# Antibody replacements against the ribonuclease P protein

The starting design is an antibody Fv modeled on an arginine-rich face of the ribonuclease P protein component from Actinomycetes. Every structure here is computed, and every binding outcome is a prediction from the modeled interface, not a measurement.

Target sequence: MLSAAHRLRDGATFREAIRRGRRAGRQTLVVHLLVGEPVASQPARVGFVVSRAVGNAVIRNQVKRRLRHLAREHVSSLPGSAVLVVRALPPAANASAAELARDLERCLLRVGAEVTG

Starting design: VH: QVQLQQSGPRLVRPSQTLSLTCAISGDSITSSNYEWSWIRQSPSRGLEWLGRTSFGRGWYNDYAVSVKSRITVNPDTSRNQFTLQLNSVTPEDTALYYCARSSHIYLFEEDPDSEYWGQGTLVTVSS VL: QSALTQPASVSGSPGQSITISCTGTSSDVEDYPLINWYQQHPDKAPKVLLYENSMRPSGVSSRFSGSKSGNTASLTISGLQAEDQADYHCSSEMDRGILVFGGGTKLTVL

Folding the sequences together gives this model.
């Protein structure tokens, strides 16, 4: 589970990350990573977007829950004060957990969020 | 209803500065969901995005690499408009110039319905 | 930076389906850019036809559909009609919000 300290809650920050963040996409998802200049140390924060095109509310909540679970494995590797937004694409509705995990990892590598060596 | 109204000269001499204005009605230039862009179109290059300004925690500008050394896009909140300034023009800058409001961001929206374009201004650069 | 490549022209007869391609020429095969499509009639500004590969704005007919496979996006127009005769442009937002357009495709309805 992604802890409350790592959950993105501010709409303005959410929009800024999508607008100005580095972007990478794969079959099932797009990632936006914004690394800002922190005034004070803050933990990295993660937000999720699952549009109506992905499915009904039950499907969208299931996809969002799966992405939250997967993102927990990466949050400690993000730079401090980073904002990560994960957007599901329609294929995410029928993707396996392995497919979502691989796509997330590839996107994180591409935007410069470090993975374990 | 959102409208973008363009104004500016239609003839500019080589080496001078092309200046165009896009006045916004029906929306605010400080709307955080949108970006305010200049795009031009010519037979030889097709559509060419030049740059944008957008408001978030401050003003952010992004410019196409091909014009980055010569371009400025300036917002004017008091007049609810934004301008294109392109320095040192050559005849290759002859084009139909558009301003546009665009949204490449669909935060919690099902349908980003909201790309609006100005009427276009044909600018000729010649002596 | 790499351009988006489109065929210069395509043609079809009323009632047929046609497909217009948009291929990225970027050397970075790990990117998965989101492609938008614009329709432009003569003497008019472009209007958004599809966004993010396949999403239709309100008011756009379901005859227009989009897909993307690898580095190539496709616009398909089914049930071709005379008013579909126009220029079609693809675009993508590259890194750091830089927007690029394809060269455009003139669709002729015969």
């Amino acid at each position: 589970m992604l802890s409350a300290a790592h959950r993105l809650r501010d709409g303005a920050t959410f929009r800024e990350a999508i607008r100005r963040g580095r972007r990478a996409g794969r079959q099932t998802l797009v990632v936006h990573l914004l690394v800002g200049e922190p005034v004070a140390s803050q933990p990295a924060r993660v937000g999720f977007v699952v549009s109506r095109a992905v499915g009904n509310a039950v499907i969208r909540n299931q996809v969002k829950r799966r992405l939250r679970h997967l993102a927990r494995e990466h949050v400690s590797s993000l730079p401090g004060s980073a904002v990560l937004v994960v957007r599901a694409l329609p294929p995410a509705a029928n993707a396996s957990a392995a497919e979502l995990a691989r796509d997330l990892e590839r996107c994180l590598l591409r935007v410069g969020a470090e993975v374990t060596g | 209803q959102v409208q973008l109204q363009q104004s500016g000269p239609r003839l500019v001499r080589p080496s001078q500065t092309l200046s165009l204005t896009c006045a916004i009605s029906g929306d605010s230039i400080t709307s955080s969901n949108y970006e305010w862009s200049w795009i031009r179109q010519s037979p030889s290059r097709g559509l060419e995005w030049l740059g944008r300004t957008s408001f978030g925690r401050g003003w952010y500008n992004d410019y196409a690499v091909s014009v980055k050394s010569r371009i400025t896009v300036n917002p004017d909140t008091s007049r609810n408009q934004f301008t294109l300034q392109l320095n040192s023009v050559t005849p290759e800058d002859t084009a139909l110039y558009y301003c546009a409001r665009s949204s490449h961001i669909y935060l919690f929206e099902e349908d980003p319905d909201s790309e609006y374009w100005g009427q276009g201004t044909l600018v000729t650069v010649s002596s | 930076q790499s351009a988006l490549t489109q065929p210069a022209s395509v043609s079809g007869s009323p009632g047929q389906s046609i497909t217009i391609s948009c291929t990225g020429t970027s050397s970075d095969v790990e990117d998965y850019p989101l492609i938008n499509w614009y329709q432009q009639h003569p003497d008019k500004a472009p209007k958004v036809l599809l966004y993010e590969n396949s999403m239709r704005p309100s008011g756009v007919s379901s005859r227009f559909s989009g897909s993307k496979s690898g580095n190539t996006a496709s616009l398909t127009i089914s049930g071709l009609q005379a008013e579909d005769q126009a220029d079609y442009h693809c675009s993508s937002e590259m890194d750091r919000g830089i927007l690029v357009f394809g060269g455009g495709t003139k669709l002729t309805v015969l």

Numbering is sequential along each chain. The heavy-chain loops gather around the target helix carrying R15, E16, I18, R19 and R20. Acidic light-chain residues pair with target R22, R23 and R87 on the strands, and with helical R106 and R110. Each step begins from the current lead, and its replacements are kept only if the prediction improves.

## Step 1. Heavy-chain S54F

The heavy-chain S54F variant, built from the starting design, is predicted to be the stronger binder. In CDR-H2, serine only grazes target R19, whereas phenylalanine rests against both R19 and R20. The ring probably helps by covering the long arginine side chains. Elsewhere, heavy-chain N33 and R52 gain hydrogen bonds to target R15 and the R19 backbone, respectively, and heavy-chain E109 gains a salt bridge to target R52. This variant becomes the current lead.

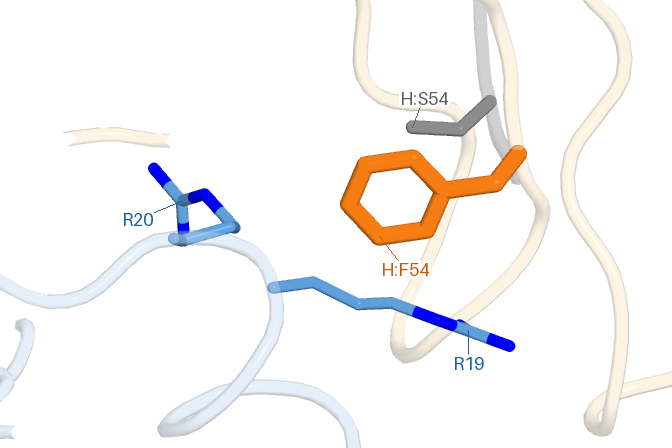
Heavy-chain S54F beside target R19 and R20, with the old side chain gray, the new one orange and target residues blue. In every panel, a dashed line is a polar contact in that particular model; some don't hold up in repeat predictions, and the text doesn't count them.

## Step 2. Heavy-chain F108R + light-chain E93R + M94Y + G97Y

This combination is evaluated for its effect on binding, and the prediction is favorable. Heavy-chain position 108 in CDR-H3, previously without a lasting contact, now puts a positive charge near target R15. Light-chain position 93 in CDR-L3 still lies against target R23 but gives up its salt bridge and backbone hydrogen bond. Neither new tyrosine holds a contact.

These local changes do not explain the gain. It may come from adjustments elsewhere: heavy-chain H104 and I105 settle against target R19 and R15, and light-chain D28 loses its bridge to target R110 while gaining a backbone hydrogen bond with R26. All four replacements pass into the current lead.

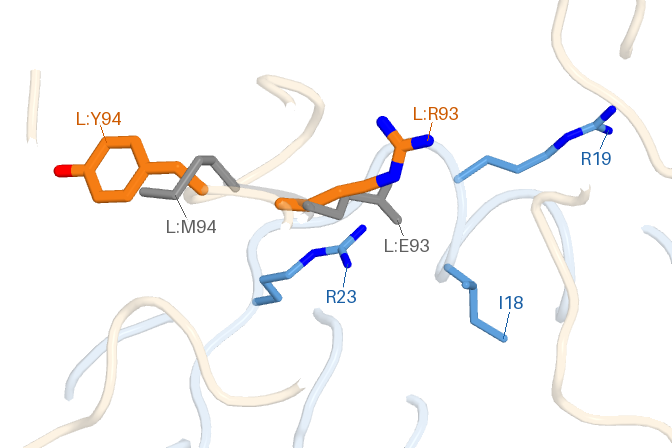
Light-chain E93R + M94Y with target I18, R19 and R23.

## Step 3. Light-chain R96Y

In simulations of the complex, the light-chain R96Y variant is predicted to bind less favorably than the current lead. The CDR-L3 arginine lies along target G21 and R22, while tyrosine shifts to R20 and G21. Losing contact with R22 may cost more than relieving the charge repulsion returns.

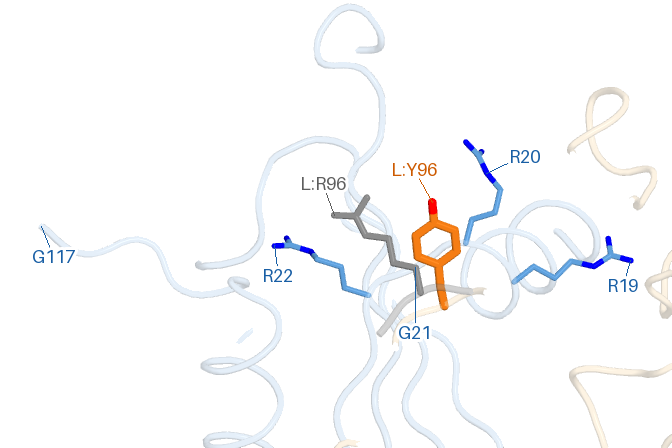
Light-chain R96Y with target R20, G21 and R22.

## Step 4. Heavy-chain S31G + R57K + I105R + L107Y

Predicted affinity after these replacements decreases relative to the current lead. In CDR-H3, heavy-chain L107 touches target I18, V49 and R87, but tyrosine keeps only V49. Heavy-chain I105R exchanges packing against target R15 for a like charge near R87. Either could account for the decline. Heavy-chain K57 preserves the bridge to target E16, and heavy-chain S31 has little contact to lose.

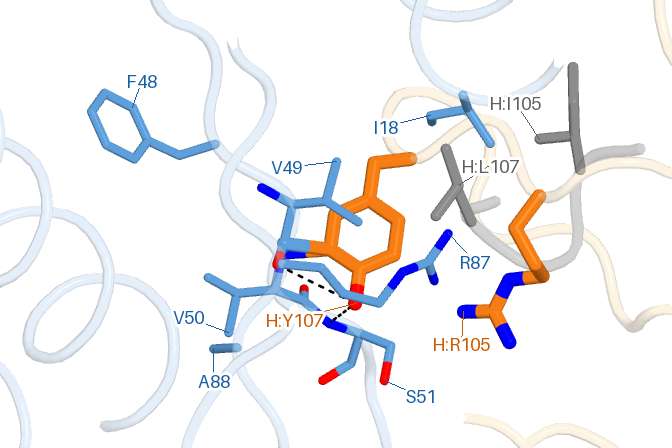
Heavy-chain L107Y + I105R with target I18, V49 and R87.

## Step 5. Heavy-chain R52K + F54H + light-chain E52F + D95N

Together these replacements seem to diminish predicted affinity sharply. The variant cannot be placed reliably, so its contacts are unknown. In the current lead, heavy-chain R52 bonds to the target R19 backbone, heavy-chain F54 covers R19 and R20, and light-chain E52 and D95 pair with target R87 and R22. Removing two acids from such a basic interface is plausibly costly.

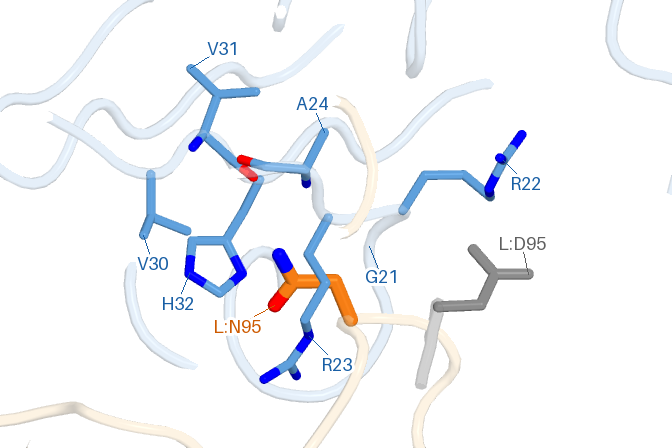
Light-chain D95N near target R22 and R23, with the variant laid onto the earlier design's pose.

## Step 6. Heavy-chain S32D + N33Y + H104Y + light-chain R93T

The computed effect of this set on binding is unfavorable. In CDR-H1, heavy-chain D32 gains a salt bridge to target R15, and Y33 leans on the same arginine. However, heavy-chain H104Y loses its hydrogen bond and packing with target R19. Light-chain T93 still touches target R23, but light-chain D28 loses its bonds to R26. The losses apparently outweigh the new contacts.

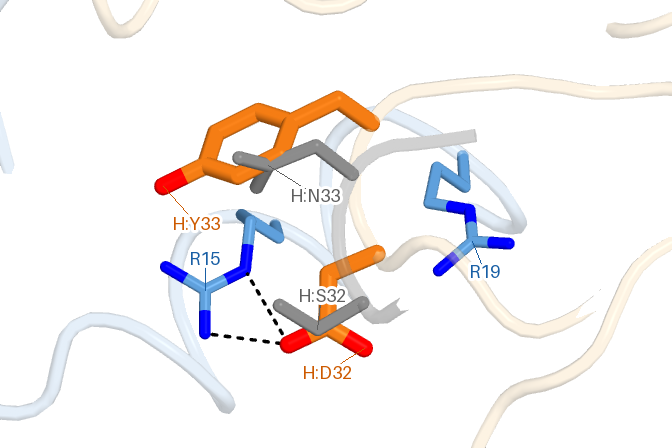
Heavy-chain S32D + N33Y with target R15 and R19.

## Step 7. Heavy-chain Y60E + E109Q + light-chain R93D + D95E

Built from the current lead, this variant is predicted to be a much weaker binder. Heavy-chain Y60E trades packing for a salt bridge with target R20, but E109Q loses its hold on target R52 and touches S51 instead. Light-chain D93 hardly reaches target R23, and E95 loses the aspartate's bonds to R22 and R23. The pose also shifts, suggesting that complementary charge needs the right geometry to help.

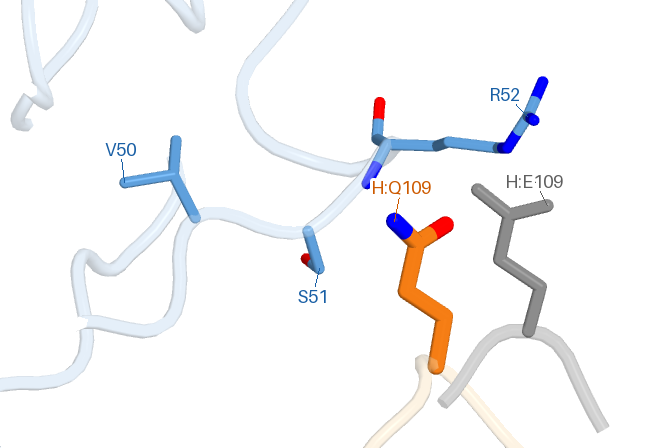
Heavy-chain E109Q with target V50, S51 and R52.

## Step 8. Heavy-chain E109D + light-chain D28G + L34E + R96K

In the modeled complex, this variant is expected to bind far less favorably than the current lead. The shorter heavy-chain D109 scarcely reaches target R52, and light-chain G28 in CDR-L1 cannot bridge to target R26 and R106. Light-chain L34E swaps contact with target V30 for bridges to R23 and R87, while light-chain E52 loses its own bridge to R87. Light-chain K96 preserves the arginine's packing, so the lost bridges are the likelier cause.

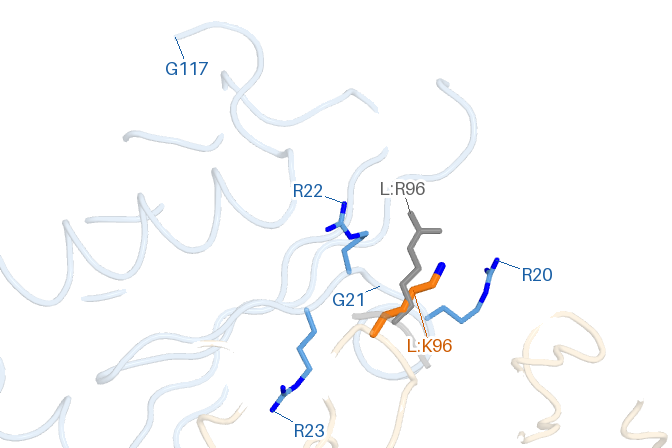
Light-chain R96K with target R20, G21, R22 and R23.

## Step 9. Heavy-chain F54N + Y60N + light-chain D28T + R96T

Computed affinity following these replacements falls steeply from that of the current lead. No dependable pose emerges. The variant lacks the heavy-chain rings that cover target R19 and R20, the light-chain acid that pairs with R26 and R106, and the arginine that lies along G21 and R22. Their individual costs cannot be separated here.

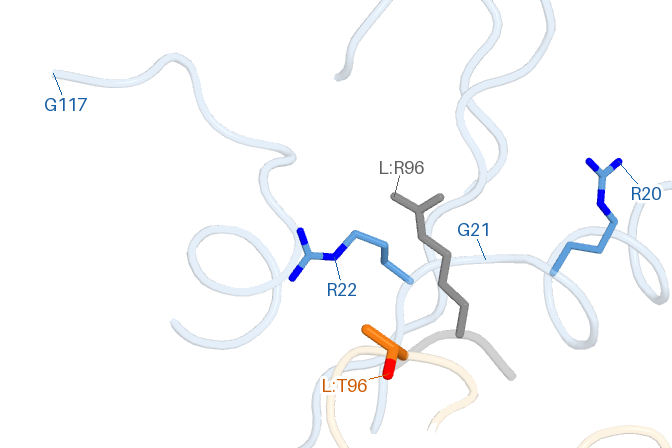
Light-chain R96T with target R20, G21 and R22.

## Step 10. Light-chain R93Q

Light-chain R93Q seems to diminish modeled affinity greatly. Glutamine stays against target R23, removes the like charge and adds a hydrogen bond, so local chemistry does not explain the result. The cost may be indirect: light-chain D28 loses its bonds to target R26, and heavy-chain E109 no longer packs against target R52.

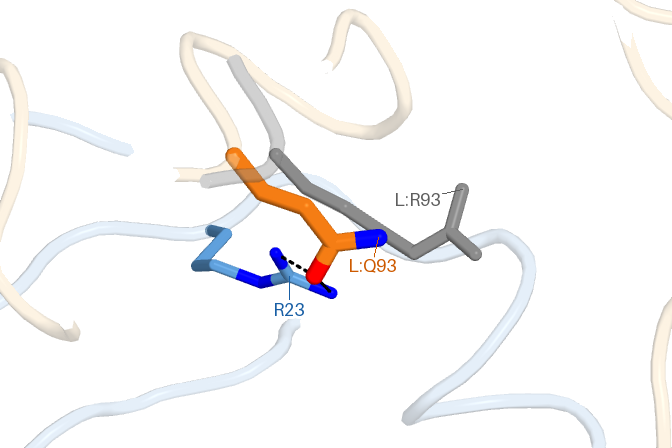
Light-chain R93Q with target R23.

## Step 11. Heavy-chain L107S + E109K + light-chain P33I + R96K

This variant of the current lead is expected to be by far the weaker binder. Its placement is too uncertain to assign contacts. In the heavy chain, serine removes the hydrophobic side chain lying on target I18 and V49, and lysine reverses the charge facing target R52. Both are plausible causes, although the light-chain replacements could also disturb packing at target G25 and V30, or G21 and R22.

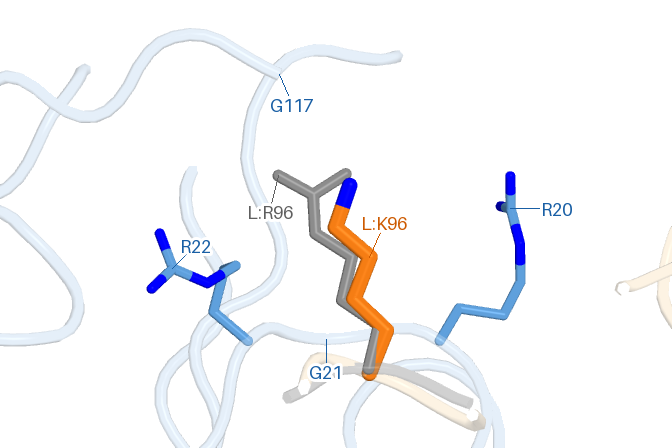
Light-chain R96K near target G21 and R22, with the variant laid onto the earlier design's pose.

## Step 12. Heavy-chain F54S

Heavy-chain F54S is evaluated alone, and the binding prediction is strongly unfavorable. Serine retains contact with target R19 but not R20, and the pose shifts. Heavy-chain R52 loses its bond to the target R19 backbone, and light-chain D28 loses its bonds to R26. A new bridge from heavy-chain D62 to target R20 does not compensate. Together with step 1, this suggests that the ring helps seat the whole antibody.

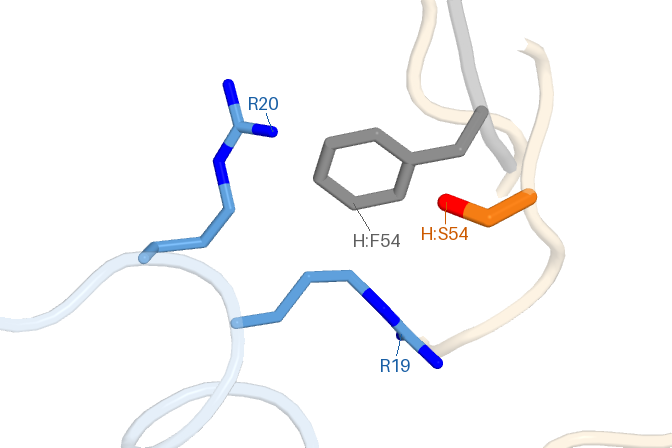
Heavy-chain F54S with target R19 and R20.

## Step 13. Light-chain D95Q

In simulations, the light-chain D95Q variant is predicted to bind much less favorably than the current lead. Aspartate makes a salt bridge with target R22 and a backbone hydrogen bond with R23, while glutamine merely brushes them. Glutamate also loses these contacts in step 7, amid other replacements, so short reach may matter alongside charge.

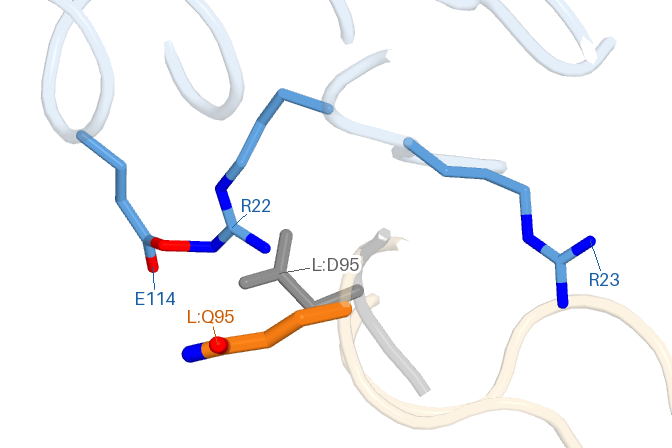
Light-chain D95Q with target R22, R23 and E114.

## Step 14. Light-chain D28W

Predicted affinity after light-chain D28W drops far below that of the current lead. Aspartate bridges target R26 and R106, whereas the bulky, neutral tryptophan finds no lasting partner. Neighboring light-chain V29 also loses contact with target A24, R106 and R110, suggesting that the acid holds this part of CDR-L1 in place.

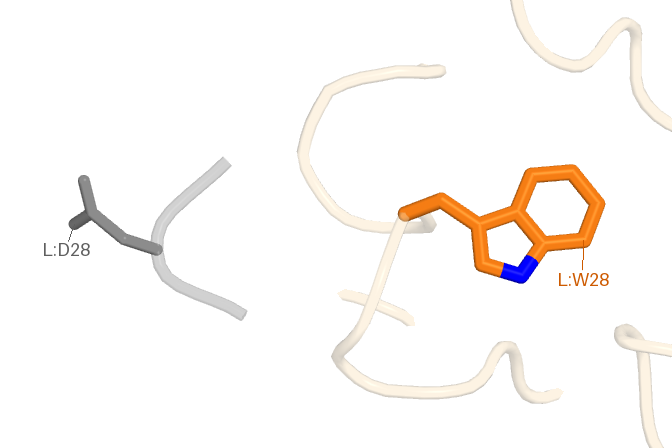
Light-chain D28W, with the old binder laid onto the new pose and no target residue close enough to draw.

## The resulting design

The best design is the lead from step 2, carrying heavy-chain S54F + F108R and light-chain E93R + M94Y + G97Y. It is predicted to bind far better than the starting design, with moderate confidence in the modeled interface.

Final design: VH: QVQLQQSGPRLVRPSQTLSLTCAISGDSITSSNYEWSWIRQSPSRGLEWLGRTFFGRGWYNDYAVSVKSRITVNPDTSRNQFTLQLNSVTPEDTALYYCARSSHIYLREEDPDSEYWGQGTLVTVSS VL: QSALTQPASVSGSPGQSITISCTGTSSDVEDYPLINWYQQHPDKAPKVLLYENSMRPSGVSSRFSGSKSGNTASLTISGLQAEDQADYHCSSRYDRYILVFGGGTKLTVL

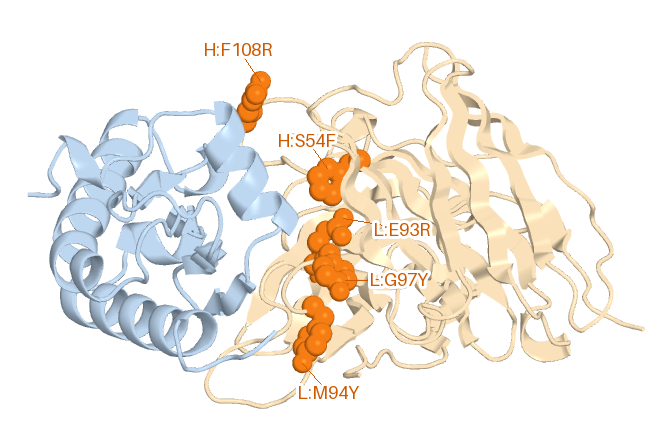
The final complex, with the target pale blue, the binder pale orange and side chains that differ from the start as orange spheres.

## What the predictions favor

Single replacements give the clearest guidance. The predictions favor an aromatic ring at heavy-chain 54 over target R19 and R20, aspartate at light-chain 28 between target R26 and R106, and aspartate at light-chain 95 beside target R22. They also prefer arginine to glutamine at light-chain 93 and to tyrosine at light-chain 96, despite nearby positive charges.

Combined replacements give less direct support for leucine at heavy-chain 107 against target I18 and V49, glutamate at heavy-chain 109 reaching target R52, hydrogen-bonding histidine at heavy-chain 104 by target R19, and an acid at light-chain 52 facing target R87.

The predictions discourage neutralizing or resizing the paired acids, trading established packing for new salt bridges, and removing an arginine merely because it sits beside another.